Designing an antibody Fv against a winged helix-turn-helix protein

The target is a winged helix-turn-helix domain-containing protein, or possibly one domain of it.

Target sequence: MKKTHKNRLVDYLSKHGSITSLEAIRDLGNTRLSATIHTLRHHDKYIIYSDMVEVENRFGGTTKVARYFADKNPISGELRKTIF

Starting Fv: VH: QVQLQESGPGLVKPSETLSLTCTVSGGSVSGGREIWGWIRQPPGKGLEWIGSILGRENTRYNPSLKSRVTISVDTSKNQFSLKMNSMTAADTAVYYCARLRFIDSDDGSPYVLLYIDYWGQGTLVTVSS VL: QSALTQPPSVSGAPGQRVAISCTGSSAIIGGSNGVHWYQQLPRTAPKLLIYGSSKRPSGVPDRFSGSQSGTSASLVITGLQPEDEADYFCQSIDESRSRLVFGTGTKVTVL

Computed backbone of the complex, before any changes:
């Protein structure tokens, strides 16, 4: 059975808890992470928040990128939902 | 300890827009898994949930008010805000800002239970000409 | 019509037991939704009293207890004290209308 970008992202977040756009491209082949996150938030009701994080660039400084975090059961990995 | 304080006008004319701000101290408005919300209480009456925001952008609104409500976050000031258009006399109430919390349900459902663990003092908003 | 109904008032003498019901449909009370309770002392903001139907936050005396069965939840105050005179509200989620809902409120009078 082929996995959709949505299903791949849910599996990734269940295992890893968070993701950036670079990780989505590299590990999931997804170039539209923000659209997939929008679907998870609004259609599936997953609790996903974001924050800006600094990553080192090759010029000795840092660059700010968004990281998305899923709320999940830490034992089972099941992603939590809310009607909000 | 987290503390919440409402600020804004106490008097609004009919048809105008209410703007309220809640200043959060003892915690971060953008951090963690917290939901920030607005609740109102007409004098001598019950409580009505207006809406909530998780993080910076994940908003939910009471369907009865949705067409005229916007909730937003300003992380640089550690504040969140309520904007409510087209005010009428029926909107006269004490307005509370609040922090909501999740807990897991007892039955294995992925849906969380939501409750309010901190309330602001409340600010009376009167809509009168 | 309210989604969660409470009696308008209950009363008791100091030391007595009072119970406050909160009744709704099974889509609101029942299943996964849980019921939470708030105490509102005169001219103050509400304060969390019970969450998850029966759990007490730190600092709430054990004379306050909550329970849930069927389409009804209950808050019980034993050993009633004068400072318990307040309004009490239940709260849950109405999944069918995608909103938080509060009960109609109950005034507790200490005689």
């Amino acid at each position: 059975m082929k996995k959709t970008h949505k299903n791949r992202l849910v599996d990734y977040l269940s295992k890893h808890g968070s993701i950036t756009s670079l990780e989505a491209i590299r590990d999931l082949g997804n170039t539209r992470l923000s659209a997939t996150i929008h679907t998870l938030r609004h259609h599936d009701k997953y609790i996903i928040y974001s924050d800006m994080v600094e990553v080192e660039n090759r010029f000795g400084g840092t660059t700010k990128v968004a990281r998305y975090f899923a709320d999940k059961n830490p034992i089972s990995g099941e992603l939590r939902k809310t009607i909000f | 300890q987290v503390q919440l304080q409402e600020s804004g006008p106490g008097l609004v004319k009919p048809s105008e827009t209410l703007s309220l701000t809640c200043t959060v101290s003892g915690g971060s408005v953008s951090g963690g898994r917290e939901i920030w919300g607005w609740i109102r209480q007409p004098p001598g009456k019950g409580l009505e949930w207006i809406g909530s925001i998780l993080g910076r952008e994940n908003t939910r609104y009471n369907p009865s008010l949705k067409s005229r409500v916007t909730i937003s976050v300003d992380t640089s000031k550690n504040q969140f805000s309520l904007k409510m258009n087209s005010m009428t006399a029926a909107d006269t109430a004490v307005y509370y800002c609040a922090r909501l919390r999740f807990i897991d349900s007892d039955d294995g459902s992925p849906y969380v239970l939501l409750y309010i663990d901190y309330w602001g003092q409340g600010t009376l908003v009167t809509v009168s000409s | 019509q309210s989604a969660l109904t409470q009696p308008p008032s209950v009363s008791g003498a100091p030391g007595q037991r009072v119970a406050i019901s909160c009744t709704g449909s099974s889509a609101i009370i029942g299943g996964s939704n849980g019921v939470h309770w708030y105490q509102q002392l005169p001219r103050t903001a509400p304060k969390l009293l019970i969450y998850g139907s029966s759990k007490r936050p730190s600092g709430v005396p054990d004379r306050f207890s909550g329970s849930q069965s069927g389409t009804s939840a209950s808050l019980v105050i034993t050993g009633l004290q004068p400072e318990d005179e307040a309004d009490y509200f239940c709260q849950s989620i109405d999944e069918s209308r995608s909103r938080l809902v509060f009960g109609t409120g109950t005034k507790v009078t200490v005689l």

The site includes target Arg41 and His42 on a helix, strand residues around Tyr49, loop residues Lys45 and Ile47, and the tail from Glu78 to Phe84. Binder residues are marked VH or VL, and unmarked residues belong to the target. Numbering is sequential along each chain. Nothing here is measured: all structures and effects on binding are a model's predictions. The parent sequence is the best design at each point.

Trial 1. What does VH p.Leu114Ile do in CDR-H3? Result: It is predicted to strengthen binding and joins the parent sequence. Both side chains rest against Phe84, so the local contact does not explain the gain. Elsewhere, VH Arg56 gains a salt bridge to Asp51 and VH Asn58 a hydrogen bond to the Ile48 backbone, suggesting a shift in fit.

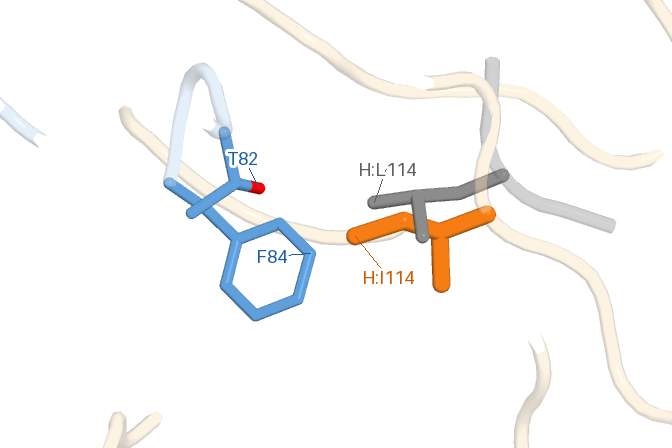
VH p.Leu114Ile with Thr82 and Phe84, showing the old side chain in gray, the new in orange and target residues in blue. Throughout, dashed lines are the polar contacts of just the one model drawn; some don't hold up in repeat predictions, and the text doesn't count them.

Trial 2. How does VH p.Tyr111Arg fare in the same loop? Result: It comes out far behind in the prediction and is dropped. The tyrosine lies against Lys81, Thr82 and Ile83, whereas the variant cannot be placed reliably. Losing the ring and adding positive charge near Lys81 may both contribute.

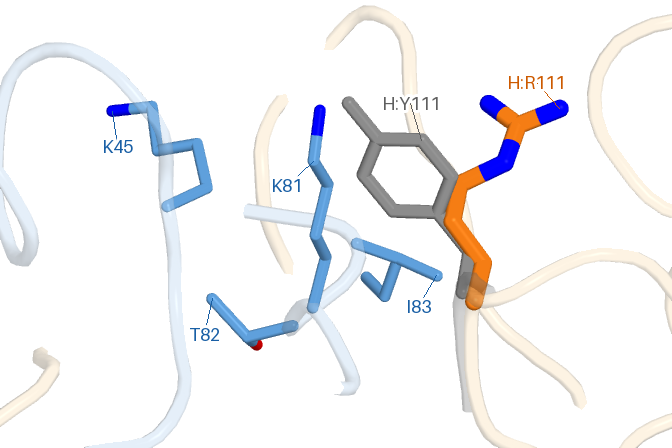
VH p.Tyr111Arg with Lys45, Lys81, Thr82 and Ile83.

Trial 3. What about VH p.Arg60Lys in CDR-H2 together with VH p.Tyr111Trp? Result: The pair is predicted to be neutral and is not kept. Lysine still touches Phe84 but trades hydrogen bonds to the Arg41 and Phe84 backbones for one to His42, and sits near the positive Lys45. Tryptophan preserves the tyrosine's contacts and adds Lys45, while the two bonds gained in trial 1 disappear. Gains and losses may cancel.

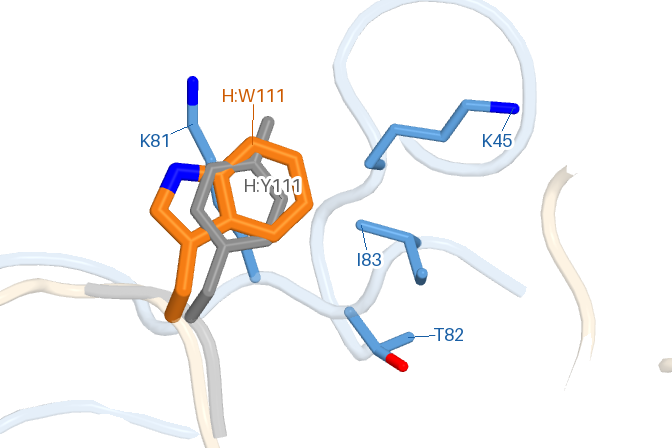
VH p.Tyr111Trp with Lys45, Lys81, Thr82 and Ile83.

Trial 4. What follows from VH p.Phe102Thr and VH p.Tyr111Lys in CDR-H3, plus VL p.Ile28Asn in CDR-L1? Result: The variant is predicted to bind more weakly and is discarded. Threonine loses the phenylalanine's packing against Ile47 and Asp71, and lysine only grazes Lys81. VL position 28 makes no lasting contact either way. The two lost rings are plausible causes, though neither is isolated.

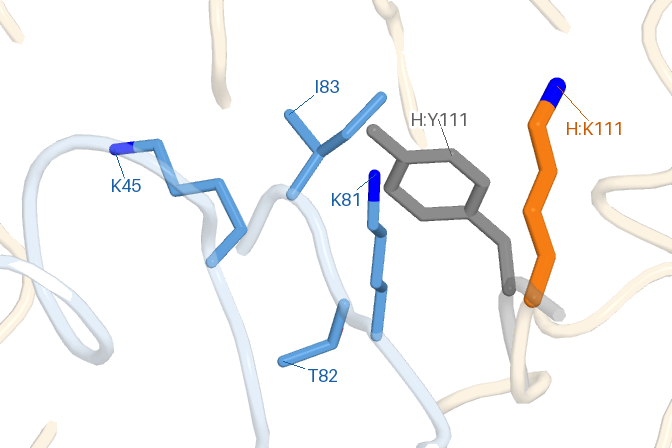
VH p.Tyr111Lys with Lys45, Lys81, Thr82 and Ile83.

Trial 5. How do VH p.Gly55Arg and VH p.Asn58Ser in CDR-H2 combine with VH p.Tyr111Arg? Result: They are expected to hurt greatly and are dropped. In the parent sequence, the glycine skims Tyr49 and Ser50, and the asparagine contacts Arg41 and the Ile48 backbone. The variant has no dependable placement, as with VH p.Tyr111Arg alone, so the CDR-H2 mutations cannot be judged.

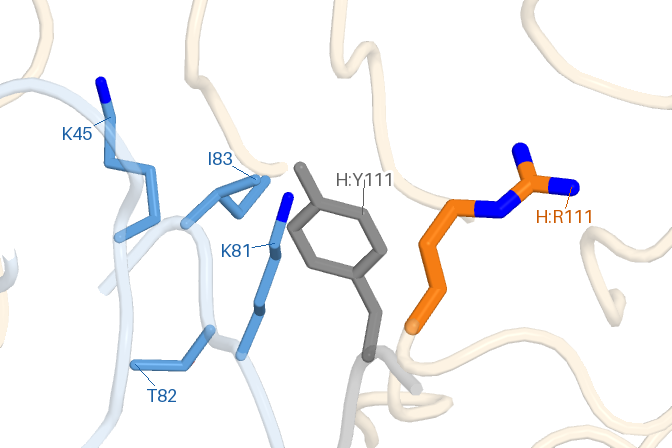
VH p.Tyr111Arg with Lys45, Lys81, Thr82 and Ile83.

Trial 6. What does VH p.Arg60Lys do alone? Result: It is predicted to be neutral, and the parent sequence stands. Lysine keeps the packing against Phe84 but loses both hydrogen bonds to the target backbone, which therefore seem dispensable. Comparison with trial 3 suggests that VH p.Tyr111Trp is also roughly neutral in that setting.

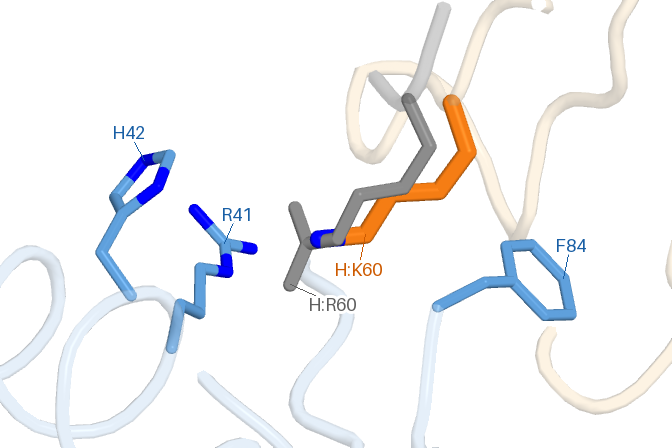
VH p.Arg60Lys with Arg41, His42 and Phe84.

Trial 7. What happens with VH p.Phe102Tyr and VH p.Asp104Trp in CDR-H3? Result: The pair is predicted to weaken binding and is set aside. Tyrosine retains the ring's packing and adds a hydrogen bond to Asp71. Tryptophan touches Asn73 and Arg80 but cannot form the aspartate's salt bridge to Arg80. That loss, along with lost CDR-H2 contacts to Tyr49 and Asp51, may outweigh the additions.

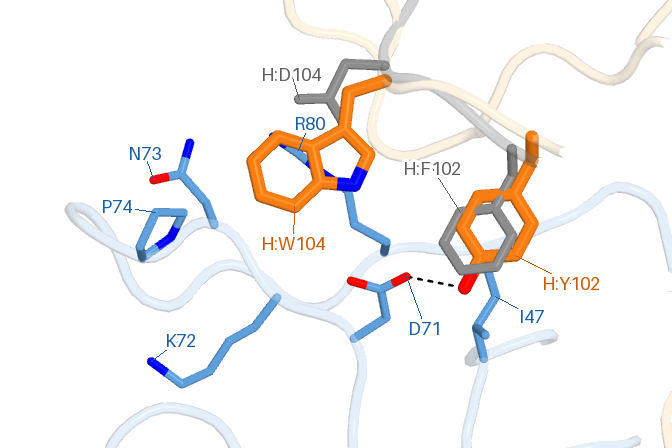
VH p.Phe102Tyr and VH p.Asp104Trp with Ile47, Asp71, Asn73 and Arg80.

Trial 8. How does VH p.Phe102Glu fare alongside VH p.Tyr111Trp? Result: The combination is predicted to be strongly deleterious and is dropped. The modelled complex is too uncertain for its contacts to be read. Glutamate is the likelier cause, since it puts negative charge where a ring meets the hydrophobic Ile47 and the acidic Asp71.

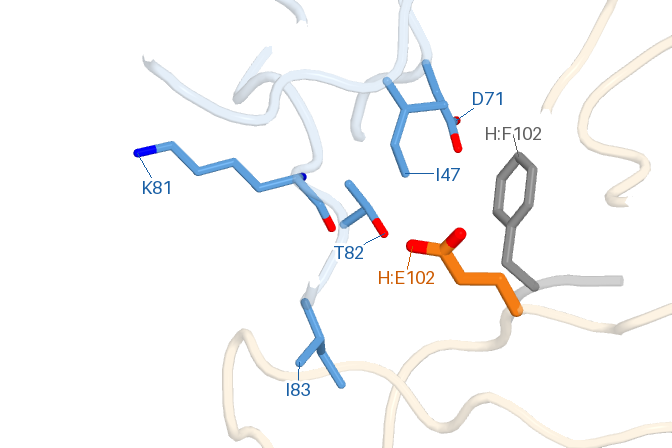
VH p.Phe102Glu with Ile47, Asp71 and Thr82.

Trial 9. What if VH p.Phe102Glu is paired with VH p.Arg60Lys? Result: This variant comes out behind in the prediction and is not kept. Lysine still contacts Phe84 and the Arg41 backbone. Glutamate loses the Ile47 packing and sits near the like-charged Asp71, and the VH Arg56 salt bridge also goes. Since the lysine alone is neutral, the glutamate appears responsible.

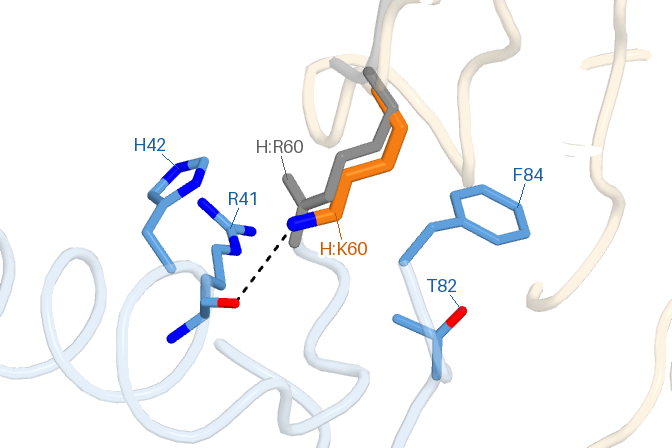
VH p.Arg60Lys with Arg41, His42, Thr82 and Phe84.

Trial 10. What comes of VH p.Gly31Ser in CDR-H1, VH p.Tyr111Trp, and VL p.Glu95Arg in CDR-L3? Result: The variant is predicted to bind more tightly and becomes the parent sequence. Tryptophan lies against Lys45, Lys81 and Thr82 but leaves Ile83, which VL Arg95 touches more lightly than the glutamate does. VH position 31 has no stable contact before or after. The backbones of VH Gly108 and VH Ser109 gain hydrogen bonds to Ser76 and Asn73, and VH Arg33 is no longer near Arg80, though two CDR-H2 bonds are lost. No single mutation can take the credit.

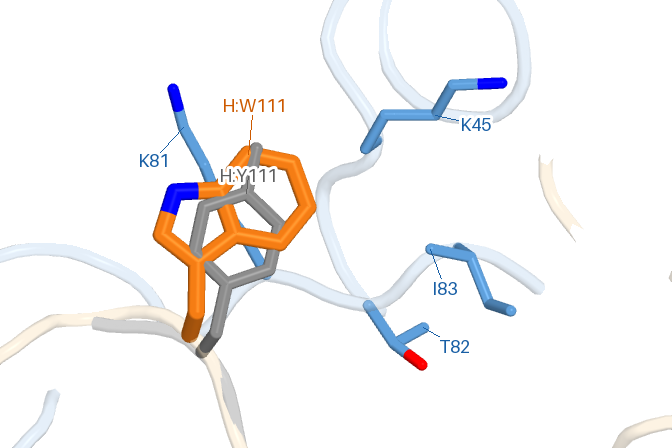
VH p.Tyr111Trp with Lys45, Lys81, Thr82 and Ile83.

Trial 11. What does VH p.Arg33Phe do in CDR-H1? Result: It is expected to hurt, so arginine stays. The ring keeps Tyr49 and adds packing against Ile47, Phe69, Ala70 and Asp71. However, the salt bridge to Asp71 vanishes, as do the hydrogen bonds to Ser76 and Asn73. Broader packing apparently does not repay these polar losses.

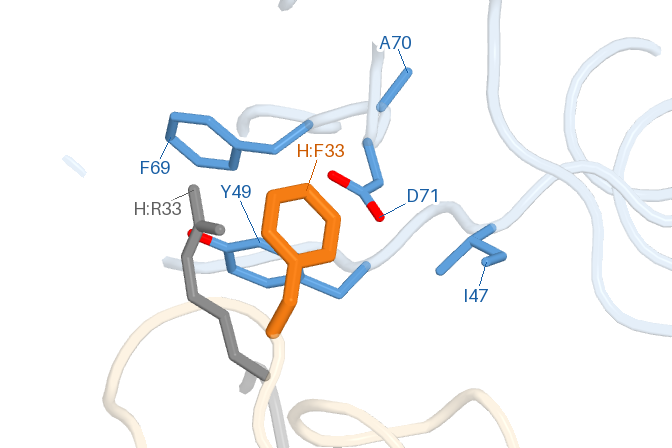
VH p.Arg33Phe with Ile47, Tyr49, Phe69, Ala70 and Asp71.

Trial 12. How do VH p.Arg60Ser and, in CDR-L3, VL p.Ile93Val fare? Result: Together they are predicted to be beneficial, and both carry forward. Serine keeps the packing and backbone hydrogen bond with Phe84, giving up the Arg41 bond and removing a positive charge near Lys45. Valine still meets Ile83. VH Phe102 now reaches Thr82 and Phe84, and VH Ile114 reaches Ile83, although the Ser76 and Asn73 bonds go. Smaller side chains may let the target's tail settle closer.

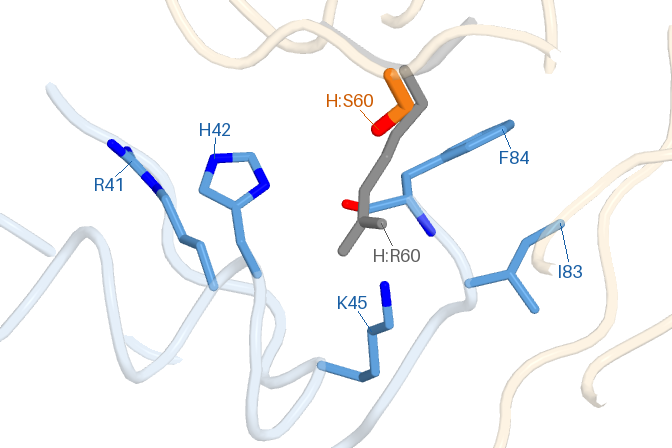
VH p.Arg60Ser with Arg41, Lys45, Ile83 and Phe84.

Trial 13. What follows from VH p.Leu54Lys, VH p.Arg56Phe and VH p.Thr59Tyr, all in CDR-H2? Result: The set is predicted to weaken binding and is discarded. Lysine loses the leucine's packing against Tyr49 and only brushes Thr82. Phenylalanine cannot replace the arginine's bonds to Asp51 and the Ser50 backbone, and tyrosine loses the threonine's faint contact with His42. Two contacts with Phe84 also disappear, so several causes are possible.

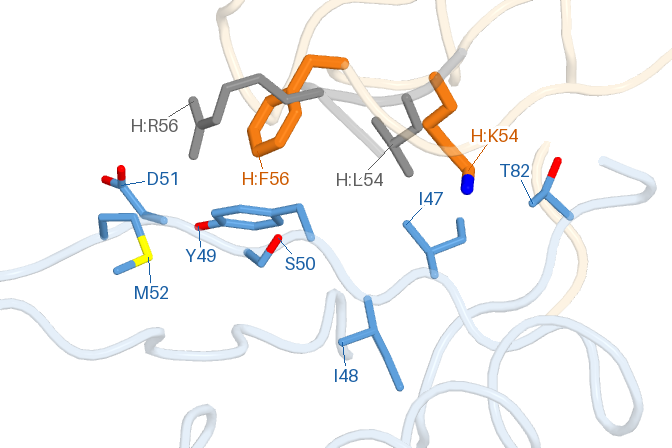
VH p.Leu54Lys and VH p.Arg56Phe with Tyr49, Ser50, Asp51 and Thr82.

Trial 14. What about VH p.Ser60His with VH p.Trp111Lys? Result: The variant is predicted to bind far more weakly and is dropped. No trustworthy arrangement emerges. Histidine might crowd Phe84 where serine fits, while lysine replaces a ring lying against Lys45 and Lys81 with another positive charge. The two effects cannot be separated.

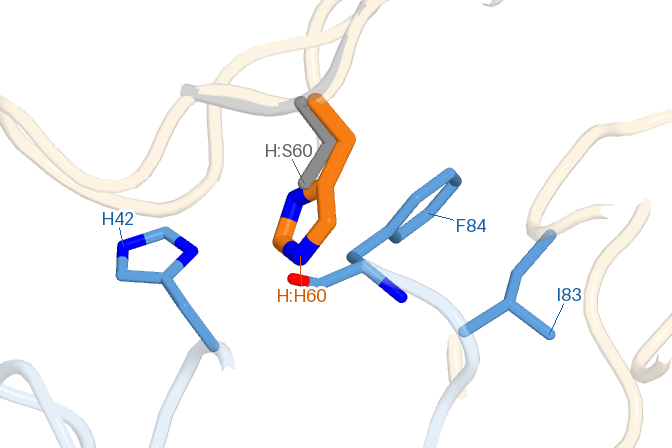
VH p.Ser60His, with the variant laid onto the parent sequence's pose, beside His42, Ile83 and Phe84.

Trial 15. What happens with VH p.Val112Thr in CDR-H3 and VL p.Leu100Met in CDR-L3? Result: The pair comes out behind in the prediction and is not kept. Threonine retains the Arg80 contact and backbone pairing with Lys81, even adding a hydrogen bond there, but loses Ile47 and Thr82. Methionine scarcely reaches Phe84, against which the leucine packs. The lost packing probably matters more than the extra bond.

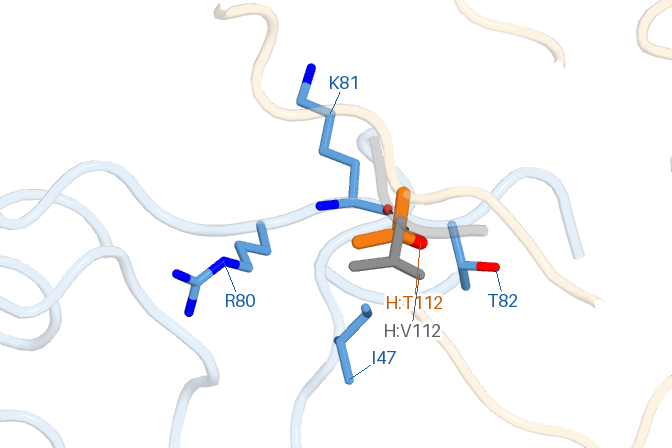
VH p.Val112Thr with Ile47, Arg80, Lys81 and Thr82.

Trial 16. What do VH p.Leu100Phe and VH p.Ile103Thr do in CDR-H3? Result: They come out ahead in the prediction and enter the parent sequence. Phenylalanine, like leucine, lies against Phe84, while VH position 103 has no persistent contact in either form. Ring-to-ring packing may help, but the contacts alone do not explain the gain, and VH Trp111 even loses touch with Ile83.

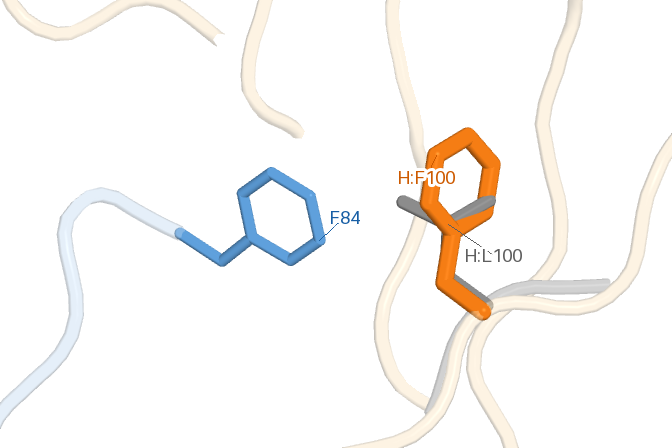
VH p.Leu100Phe with Phe84.

Trial 17. How does VH p.Arg33Glu fare with VL p.Ser98Val in CDR-L3? Result: The pair is expected to hurt greatly and is dropped. Glutamate keeps little of the arginine's contact with Tyr49, and VH Leu54 loses Tyr49 too. VL position 98 only skims Lys45 and Ile83 either way. The glutamate is the likelier cause, perhaps through lost packing and a charge ill suited to Asp71.

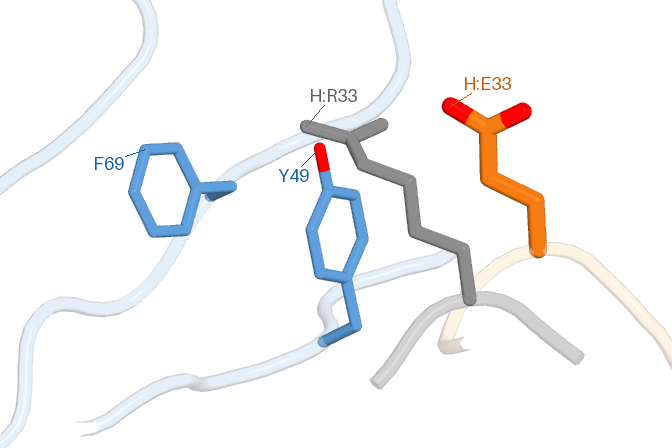
VH p.Arg33Glu with Tyr49 and Phe69.

The best design is that of trial 16, which comes out far ahead of the start in the prediction and has a confidently modelled interface. Its VH carries p.Gly31Ser, p.Arg60Ser, p.Leu100Phe, p.Ile103Thr, p.Tyr111Trp and p.Leu114Ile, and its VL carries p.Ile93Val and p.Glu95Arg.

Final Fv: VH: QVQLQESGPGLVKPSETLSLTCTVSGGSVSSGREIWGWIRQPPGKGLEWIGSILGRENTSYNPSLKSRVTISVDTSKNQFSLKMNSMTAADTAVYYCARFRFTDSDDGSPWVLIYIDYWGQGTLVTVSS VL: QSALTQPPSVSGAPGQRVAISCTGSSAIIGGSNGVHWYQQLPRTAPKLLIYGSSKRPSGVPDRFSGSQSGTSASLVITGLQPEDEADYFCQSVDRSRSRLVFGTGTKVTVL

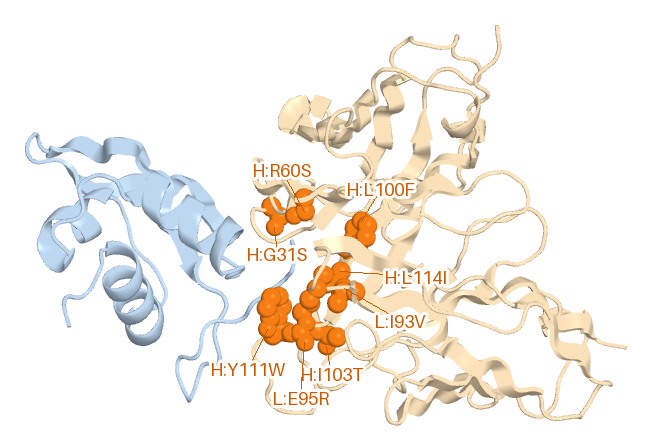
The final complex, with the target pale blue, the binder pale orange and side chains that differ from the start as orange spheres.

What does this target want from a binder? The predictions favor a largely hydrophobic cradle for its tail. VH Ile35, VH Trp49, VH Phe100, VH Ile114 and VL Leu100 surround Phe84, with a small serine sufficient at VH 60, while VL Val93 meets Ile83. In CDR-H3 they favor phenylalanine at VH 102 against Ile47, an aromatic ring at VH 111 along Lys81 and Thr82, and valine at VH 112, whose backbone pairs with Lys81. Around this core, they favor keeping VH Arg33 and VH Leu54 against Tyr49, and the best design retains salt bridges from VH Asp104 to Arg80 and from the unvaried VH Glu57 to Arg41. They disfavor positive charge at VH 111, glutamate at VH 102 and probably VH 33, and trading a salt bridge for aromatic bulk.